# Antibody Fv substitutions against a DUF4183 domain-containing protein

The antibody Fv covered a surface of loops, adjoining strands and a short helix on a DUF4183 domain-containing protein from Bacillaceae. All structures and binding effects described here were predicted, not measured. Residues are numbered sequentially along each chain; those marked heavy or light belong to the binder, and all others to the target.

Target sequence: MNNNFCYCPPVPPTPPPPSNVLKAETSQYTAISDGVKTVYTNQDKVPEYSTSDILNPNDVSYINLFINGILQPATIYNVQPGSLQLLVDQSDIPRNGVPIILQFIKILSN

Starting Fv: VH: QVQLQQSRAELARPGASVKMSCKASGYISTAGNLQWVKQRPGQALEWIGYIVPVIGLAKNNQKFKDKATLTADKSSSTAYMQLSSLTSDDSAVYYCARMTDKPAYWGQGTTLTVSS VL: DIVLTQSPAILSVTPGDSVSLSCRASQSVGTSLHWYQQRSHESPRLLITYASDSASGIPSRFSGNGSGTDFTLNINSVETEDFGMYFCQQDWRTPYTFGGGTKLEIK

Here is the predicted structure of the unmutated complex.
């Protein structure tokens, strides 16, 4: 709040200072592993827990992948429009019932 | 160190309901799959279902559809299982577990005794 | 439901013996079969995942093999801490199911 002026009768509030924090839009694709698949498509989406399909990576600022609630390094997956591929060995395939969550973050310009 | 802390043993009468809890420590993500398992002495373990607390997704074994209700409070990192219309067949140890984590974590179990 | 049948029900051995425990599924579960150990008065402990993959921190004397319907857990040179219950579990298809278990006991 900027208090540079003193004014006794009703003073309109000063506007808040500009923020240096850029706004972001987020969307989420959620699927549930079947214990065998390594490729997820828009057909695998759980609609109740998703706000989008698998978006084009070129249309967002960055992407996070969570497997069983744990953030994954970018080296173990590949995203294309409508497709998520896990680059994992058999022992690292998520077990049946494990949630697969892609988070898409679009940082907005001022 | 206990990673999943389950509620204390329960003694109940036939026809009653009980609600037991499973509280996750800060190491265990509430966005993951939490499962419930029944163990009666001398019998195979039975899968009751799972819940993903942060998204509220639950999937039940059809056998337990009218017996067990799985819920969660994501703000307290606590999952719940309510068992209704209790009978002596419901006397068992009940586990919550992160069976698909590496490593896996199991609660200590909650013993339910249903006594007429 | 997929029924998992374990044999034998009881296996009496001397420490140092090597043993094999069987789990047979009523229909194919691919490799979505996992092995657990449960010692007396303890919670279950994951030993083997996906039929053959050792879980974190599990001694190399435990190994698994199989696919489809027939699975084996091997324990090479049983140690005194190995006595207890062993059961298999499938998560190929809901409802997930467990075998009835094999009790490994001292002879």
């Amino acid at each position: 709040m900027n208090n540079n002026f003193c004014y006794c009768p009703p003073v309109p509030p000063t506007p808040p200072p500009p923020s240096n924090v850029l706004k972001a839009e987020t969307s989420q694709y959620t699927a549930i592993s079947d214990g065998v698949k390594t490729v997820y498509t828009n057909q695998d989406k759980v609609p109740e827990y998703s706000t989008s399909d698998i978006l084009n990576p070129n249309d967002v600022s960055y992407i996070n992948l969570f497997i069983n609630g744990i953030l994954q390094p970018a080296t173990i997956y590949n995203v294309q429009p409508g497709s998520l591929q896990l680059l994992v060995d058999q022992s690292d395939i998520p077990r049946n019932g494990v949630p697969i969550i892609l988070q898409f973050i679009k940082i907005l310009s001022n | 160190q206990v990673q999943l802390q389950q509620s204390r043993a329960e003694l109940a009468r036939p026809g009653a309901s009980v609600k037991m809890s499973c509280k996750a420590s800060g190491y265990i993500s509430t966005a993951g799959n939490l499962q419930w398992v029944k163990q009666r002495p001398g019998q195979a373990l039975e899968w009751i279902g799972y819940i993903v607390p942060v998204i509220g997704l639950a999937k039940n074994n059809q056998k337990f559809k009218d017996k067990a209700t799985l819920t969660a409070d994501k703000s307290s990192s606590t999952a719940y299982m309510q068992l209704s219309s209790l009978t002596s067949d419901d006397s068992a140890v009940y586990y919550c577990a992160r069976m698909t984590d590496k490593p896996a974590y199991w609660g200590q179990g909650t013993t339910l005794t249903v006594s007429s | 439901d997929i029924v998992l049948t374990q044999s034998p029900a009881i296996l009496s051995v001397t420490p140092g013996d090597s043993v094999s425990l069987s789990c047979r599924a009523s229909q194919s579960v691919g490799t979505s079969l996992h092995w657990y150990q449960q010692r007396s008065h303890e919670s279950p402990r994951l030993l083997i995942t996906y039929a053959s993959d050792s879980a974190s921190g599990i001694p190399s004397r435990f190994s698994g093999n199989g696919s489809g319907t027939d699975f084996t857990l091997n324990i090479n040179s049983v140690e005194t801490e190995d006595f207890g219950m062993y059961f298999c579990q499938q998560d190929w298809r809901t409802p997930y199911t467990f075998g009835g278990g094999t009790k490994l006991e001292i002879k």

Initially, the heavy chain lay across Y49, N68, G69 and G97–P99, while the light chain met G35, V36, S91 and I93–N96. Each variant was made from, and compared with, the running best.

## Heavy L57W, light Y50N and light Y96W

This variant ranked far worse and gave no reliable pose. The substitutions enlarged heavy L57 beside I32 and Y49, shortened light Y50 beside I93 and R95, and enlarged light Y96 against N96. Their effects could not be separated.

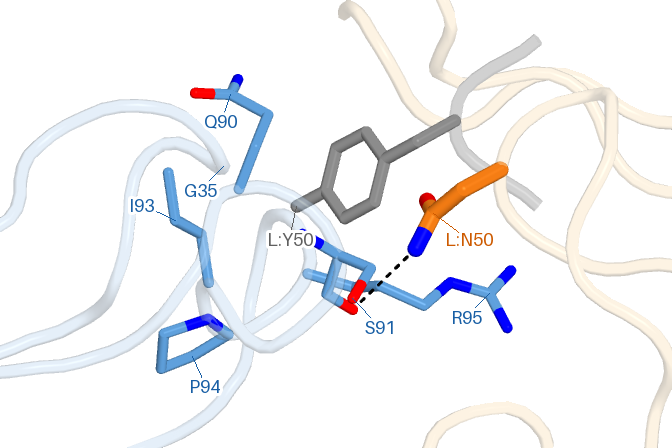
Light Y50N near G35 and I93–R95, with the old side chain gray, the new one orange and target residues blue. Only one of the repeated predictions is pictured each time, with dashes for its possible hydrogen bonds; only those that persist from model to model count as bonds in the text.

## Heavy A31G

Heavy A31G improved predicted binding and became the running best. The CDR-H1 alanine had only grazed N68, G69 and P99, whereas glycine formed a backbone-to-backbone hydrogen bond with G69. Removing the methyl group probably let the main chains meet more favorably.

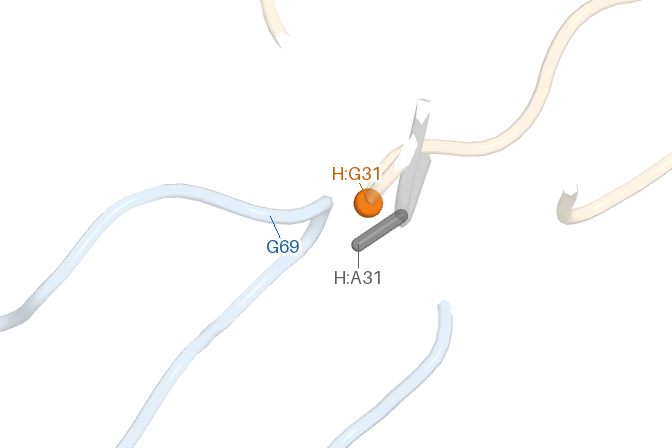
Heavy A31G beside G69.

## Heavy M99S, heavy T100D and light W92K

Together, these made a far poorer predicted binder, with no dependable placement. Heavy M99 and light W92 had hydrogen-bonded through their backbones to R95 and N96, respectively, and the tryptophan had covered V36. Heavy T100 had hydrogen-bonded to N68. No single cause could be identified.

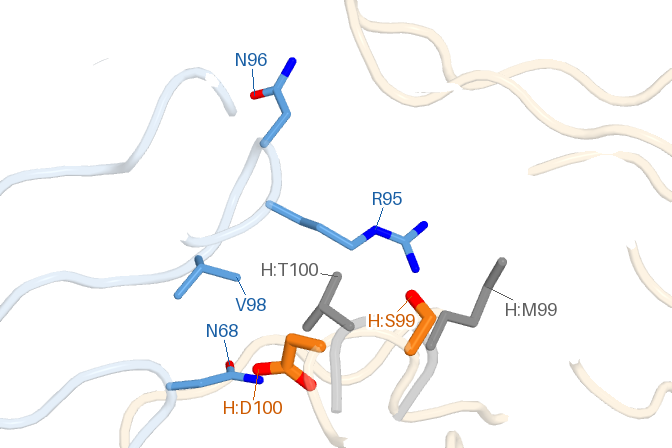
Heavy T100D and M99S near N68, R95 and V98, with the variant overlaid on the earlier pose.

## Heavy T100I

Heavy T100I alone ranked far worse and left the pose uncertain. This CDR-H3 threonine had hydrogen-bonded to N68 while resting against R95 and V98. A larger, wholly nonpolar side chain may fit poorly in that partly polar space.

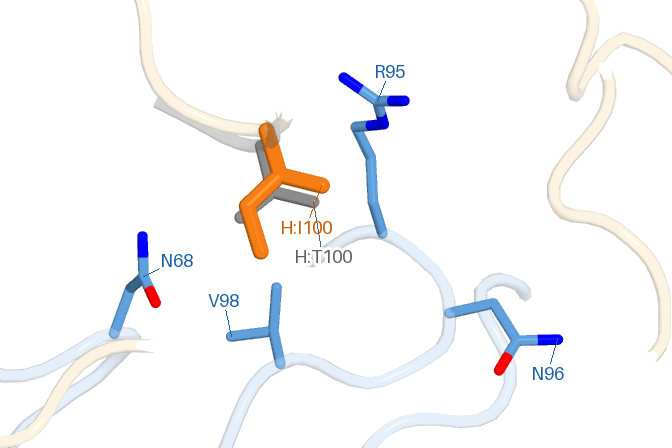
Heavy T100I near N68, R95 and V98.

## Heavy G32S, heavy L57F and light D91N

Predicted binding was greatly reduced, and no convincing complex emerged. Light D91N removed the charge behind a salt bridge to R95, a plausible but unisolated cause. The other substitutions added bulk near N68 and G69 (heavy 32) and against I32 and Y49 (heavy 57).

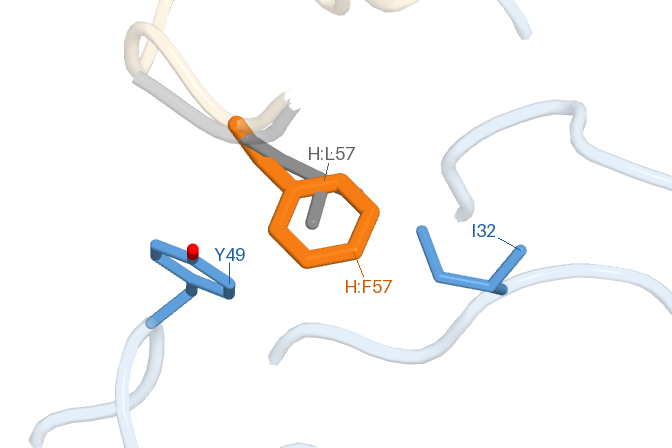
Heavy L57F near I32 and Y49, with the variant overlaid on the earlier pose.

## Heavy G31A, heavy G32H and heavy T100E

This combination was predicted to bind far worse and could not be placed reliably. It reversed the glycine substitution beside G69 and enlarged both heavy G32 and heavy T100 near N68. Crowding around that target loop was one possible explanation.

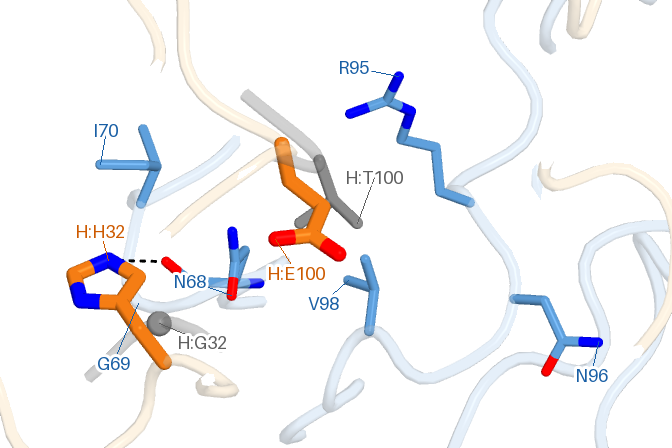
Heavy T100E and G32H near N68, G69, R95 and V98.

## Heavy G31Y, light H34R and light Y96Q

The variant ranked far worse, without a trustworthy pose. Arginine replaced light H34, a hydrogen-bond partner of R95, and might have repelled that residue. However, heavy 31 also gained a ring beside G69, and light 96 lost its ring against N96.

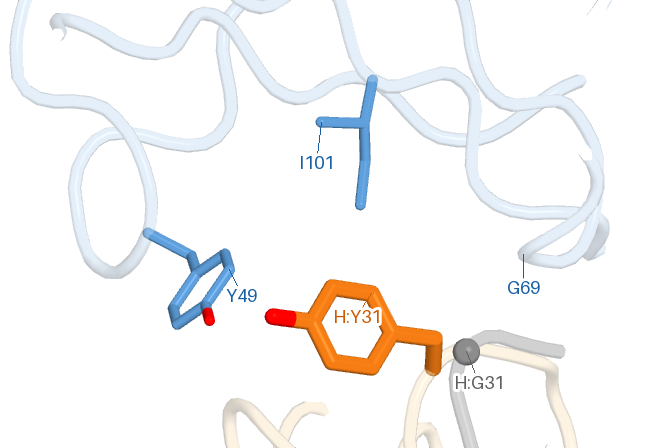
Heavy G31Y near Y49, G69 and I101.

## Heavy I55L, light Y50F and light Q89I

These substitutions were expected to reduce affinity sharply, and the binding mode was unresolved. Light Y50 had hydrogen-bonded to the backbone of G35, I93 and P94, and light Q89 to R95. Neither replacement side chain could do so, which may have mattered more than reshaping heavy I55 against Y49.

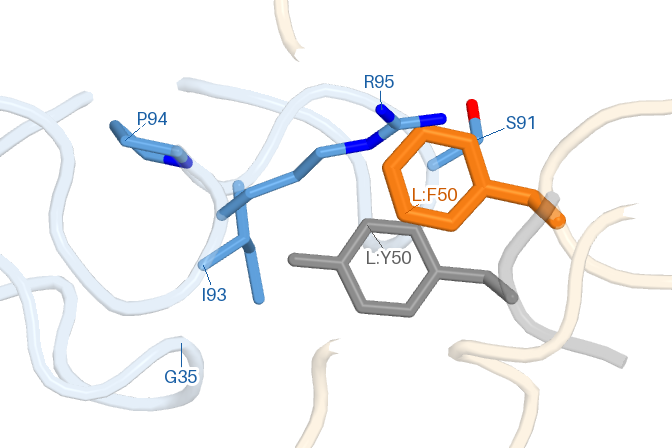
Light Y50F near G35 and I93–R95.

## Light D53K

Light D53K gave a better predicted binder and was carried forward. In CDR-L2, lysine kept the aspartate's packing against S91 and added a salt bridge to D92. The reversed charge probably suited this acidic spot on the target helix.

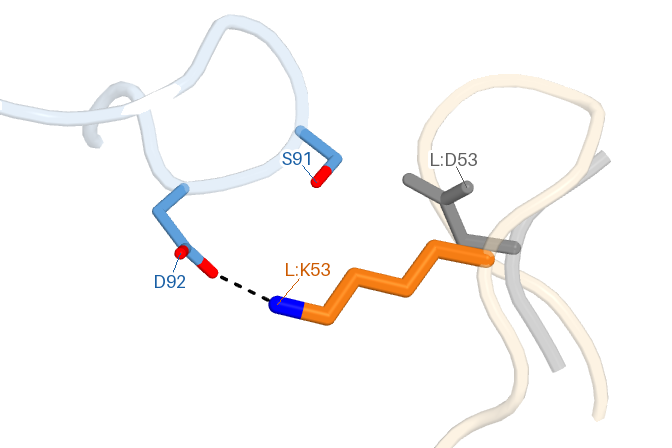
Light D53K beside S91 and D92.

## Heavy V52I, heavy T100D and light Y96F

This variant ranked better and became the running best. Heavy I52 still lay against P99, heavy D100 against R95 and V98, and light F96 against N96, but the latter two lost their hydrogen bonds to N68 and N96. Framework residue light Y36 gained a hydrogen bond to R95, while heavy S29 drew away from G69.

Aspartate may have complemented the charge of R95, although no salt bridge was modelled and no substitution could be credited alone. Its tolerance here suggested that losing the N68 hydrogen bond did not fully explain the heavy T100I result.

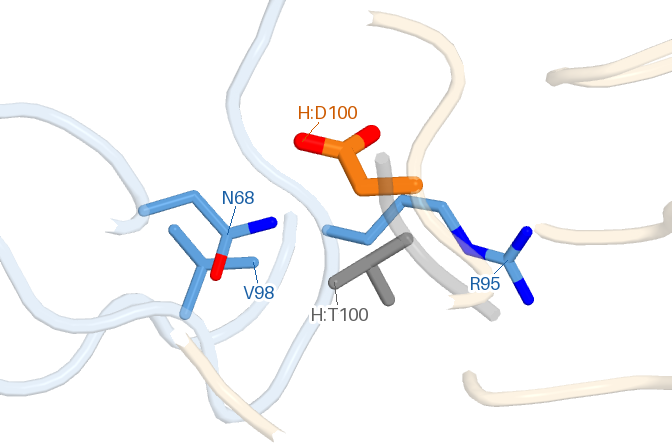
Heavy T100D near N68, R95 and V98.

## Light Y50I

With light Y50I, predicted binding was reduced. Isoleucine retained contact with S91 but lost the tyrosine's packing on I93 and R95 and its hydrogen bonds to the backbone of G35, I93 and P94. The bond from light Y36 to R95 also disappeared, and a new one from heavy K102 to the S91 backbone apparently did not compensate. The site seemed to favor a hydroxyl-bearing ring.

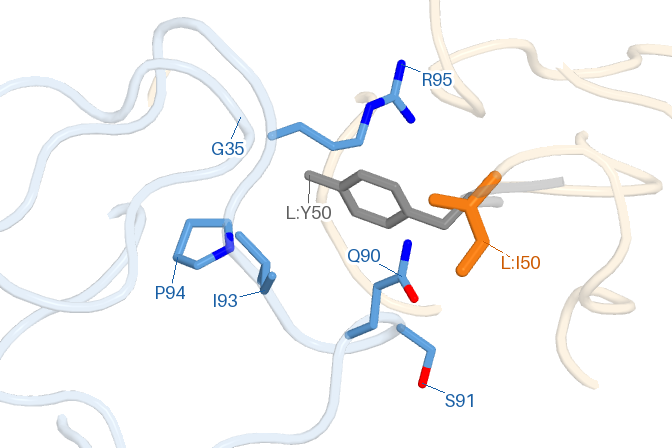
Light Y50I near G35, S91 and I93–R95.

## Heavy M99L

Heavy M99L ranked about the same and was not retained. Its backbone hydrogen bond switched from R95 to N68, while heavy G31 lost its bond to G69 and heavy N33 its packing on G97. The contacts did not explain why these losses cost so little.

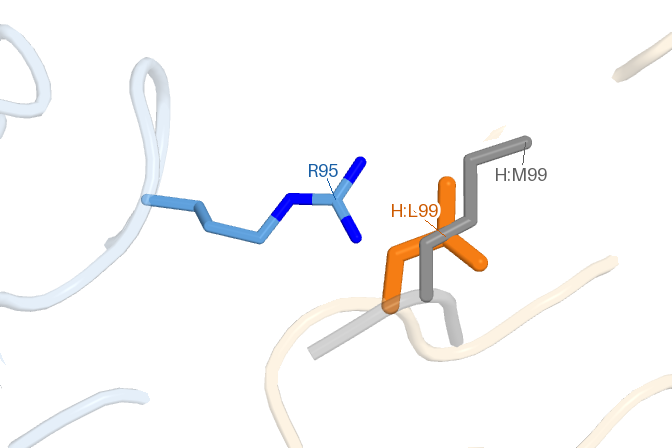
Heavy M99L beside R95.

## Heavy G31A, heavy M99L and light W92S

Predicted binding was essentially unchanged, and the running best stood. Heavy A31 touched G69 without the backbone bond, and heavy L99 bonded to N68 and packed on G97. Light S92 lost V36 but kept its backbone bond to N96. Glycine at heavy 31 thus appeared dispensable in this setting.

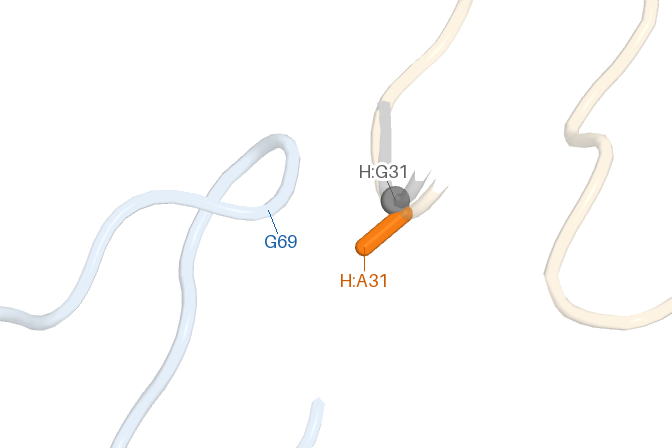
Heavy G31A beside G69.

## Heavy S29F, heavy D100M and light H34Y

This set produced a far poorer predicted binder. Heavy F29 found no stable partner, heavy M100 added packing on G97, and light Y34 maintained the histidine's interactions with R95. Heavy I28 gained contacts with F66 and G69, but light Y36 lost its bond to R95 and light Y50 its bond to G35. Added bulk around R95 may have disturbed the fit, though no substitution was isolated.

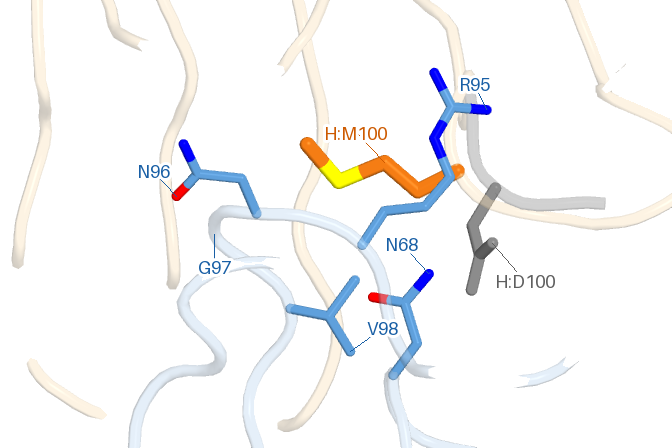
Heavy D100M near N68, R95, G97 and V98.

## Light G30R

Light G30R left predicted binding about the same and was not kept. Neither residue at this CDR-L1 position contacted the target consistently, so the added charge presumably had no partner.

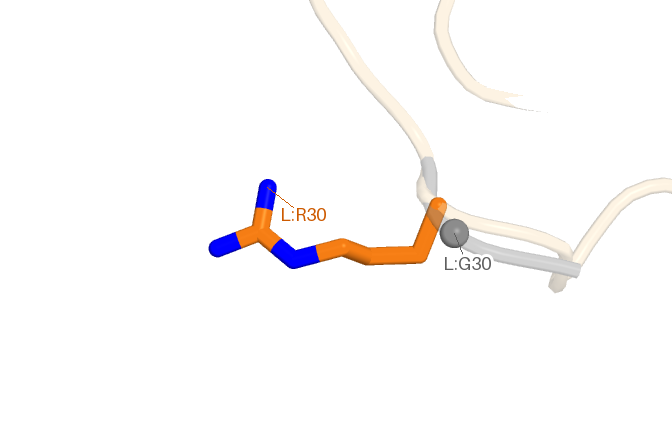
Light G30R, with no target residue close enough to draw.

## Light W92S

The light W92S variant ranked level with the running best and was not adopted. Serine gave up the packing on V36 but preserved the backbone hydrogen bond to N96, suggesting that the large CDR-L3 side chain contributed little.

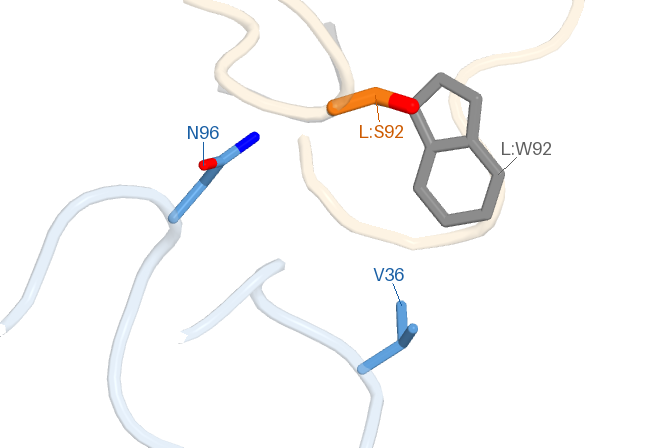
Light W92S near V36 and N96.

## The overall best design and the target's preferences

The best design carried heavy A31G, V52I and T100D with light D53K and Y96F. It ranked far better than the start, and its interface was predicted with confidence.

Final Fv: VH: QVQLQQSRAELARPGASVKMSCKASGYISTGGNLQWVKQRPGQALEWIGYIIPVIGLAKNNQKFKDKATLTADKSSSTAYMQLSSLTSDDSAVYYCARMDDKPAYWGQGTTLTVSS VL: DIVLTQSPAILSVTPGDSVSLSCRASQSVGTSLHWYQQRSHESPRLLITYASKSASGIPSRFSGNGSGTDFTLNINSVETEDFGMYFCQQDWRTPFTFGGGTKLEIK

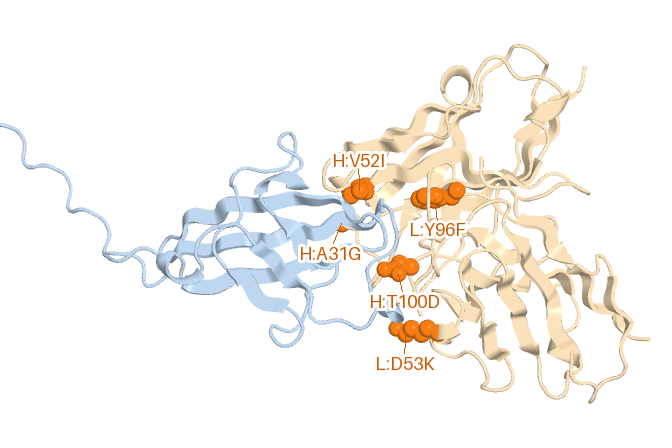
The final complex, with the target pale blue, the binder pale orange and side chains differing from the start as orange spheres.

The predictions favored a polar pocket for R95, formed by acidic light D91 and hydrogen-bonding light H34, Y36 and Q89, although none of these was tested alone. Single substitutions supported tyrosine at light 50 for the neighboring target backbone, lysine at light 53 facing D92 and, depending on context, glycine at heavy 31 beside G69. Aliphatic residues at heavy 52, 55 and 57 covered P99 and Y49, and an aromatic ring at light 96 covered N96.

Heavy 100 appeared to prefer a small polar residue, threonine or aspartate, whereas light 30, light 92 and heavy 99 tolerated the single substitutions tried. The predictions argued against replacing light Y50 or placing isoleucine at heavy 100 and, less certainly, against crowding N68 and G69 or altering the polar partners of R95.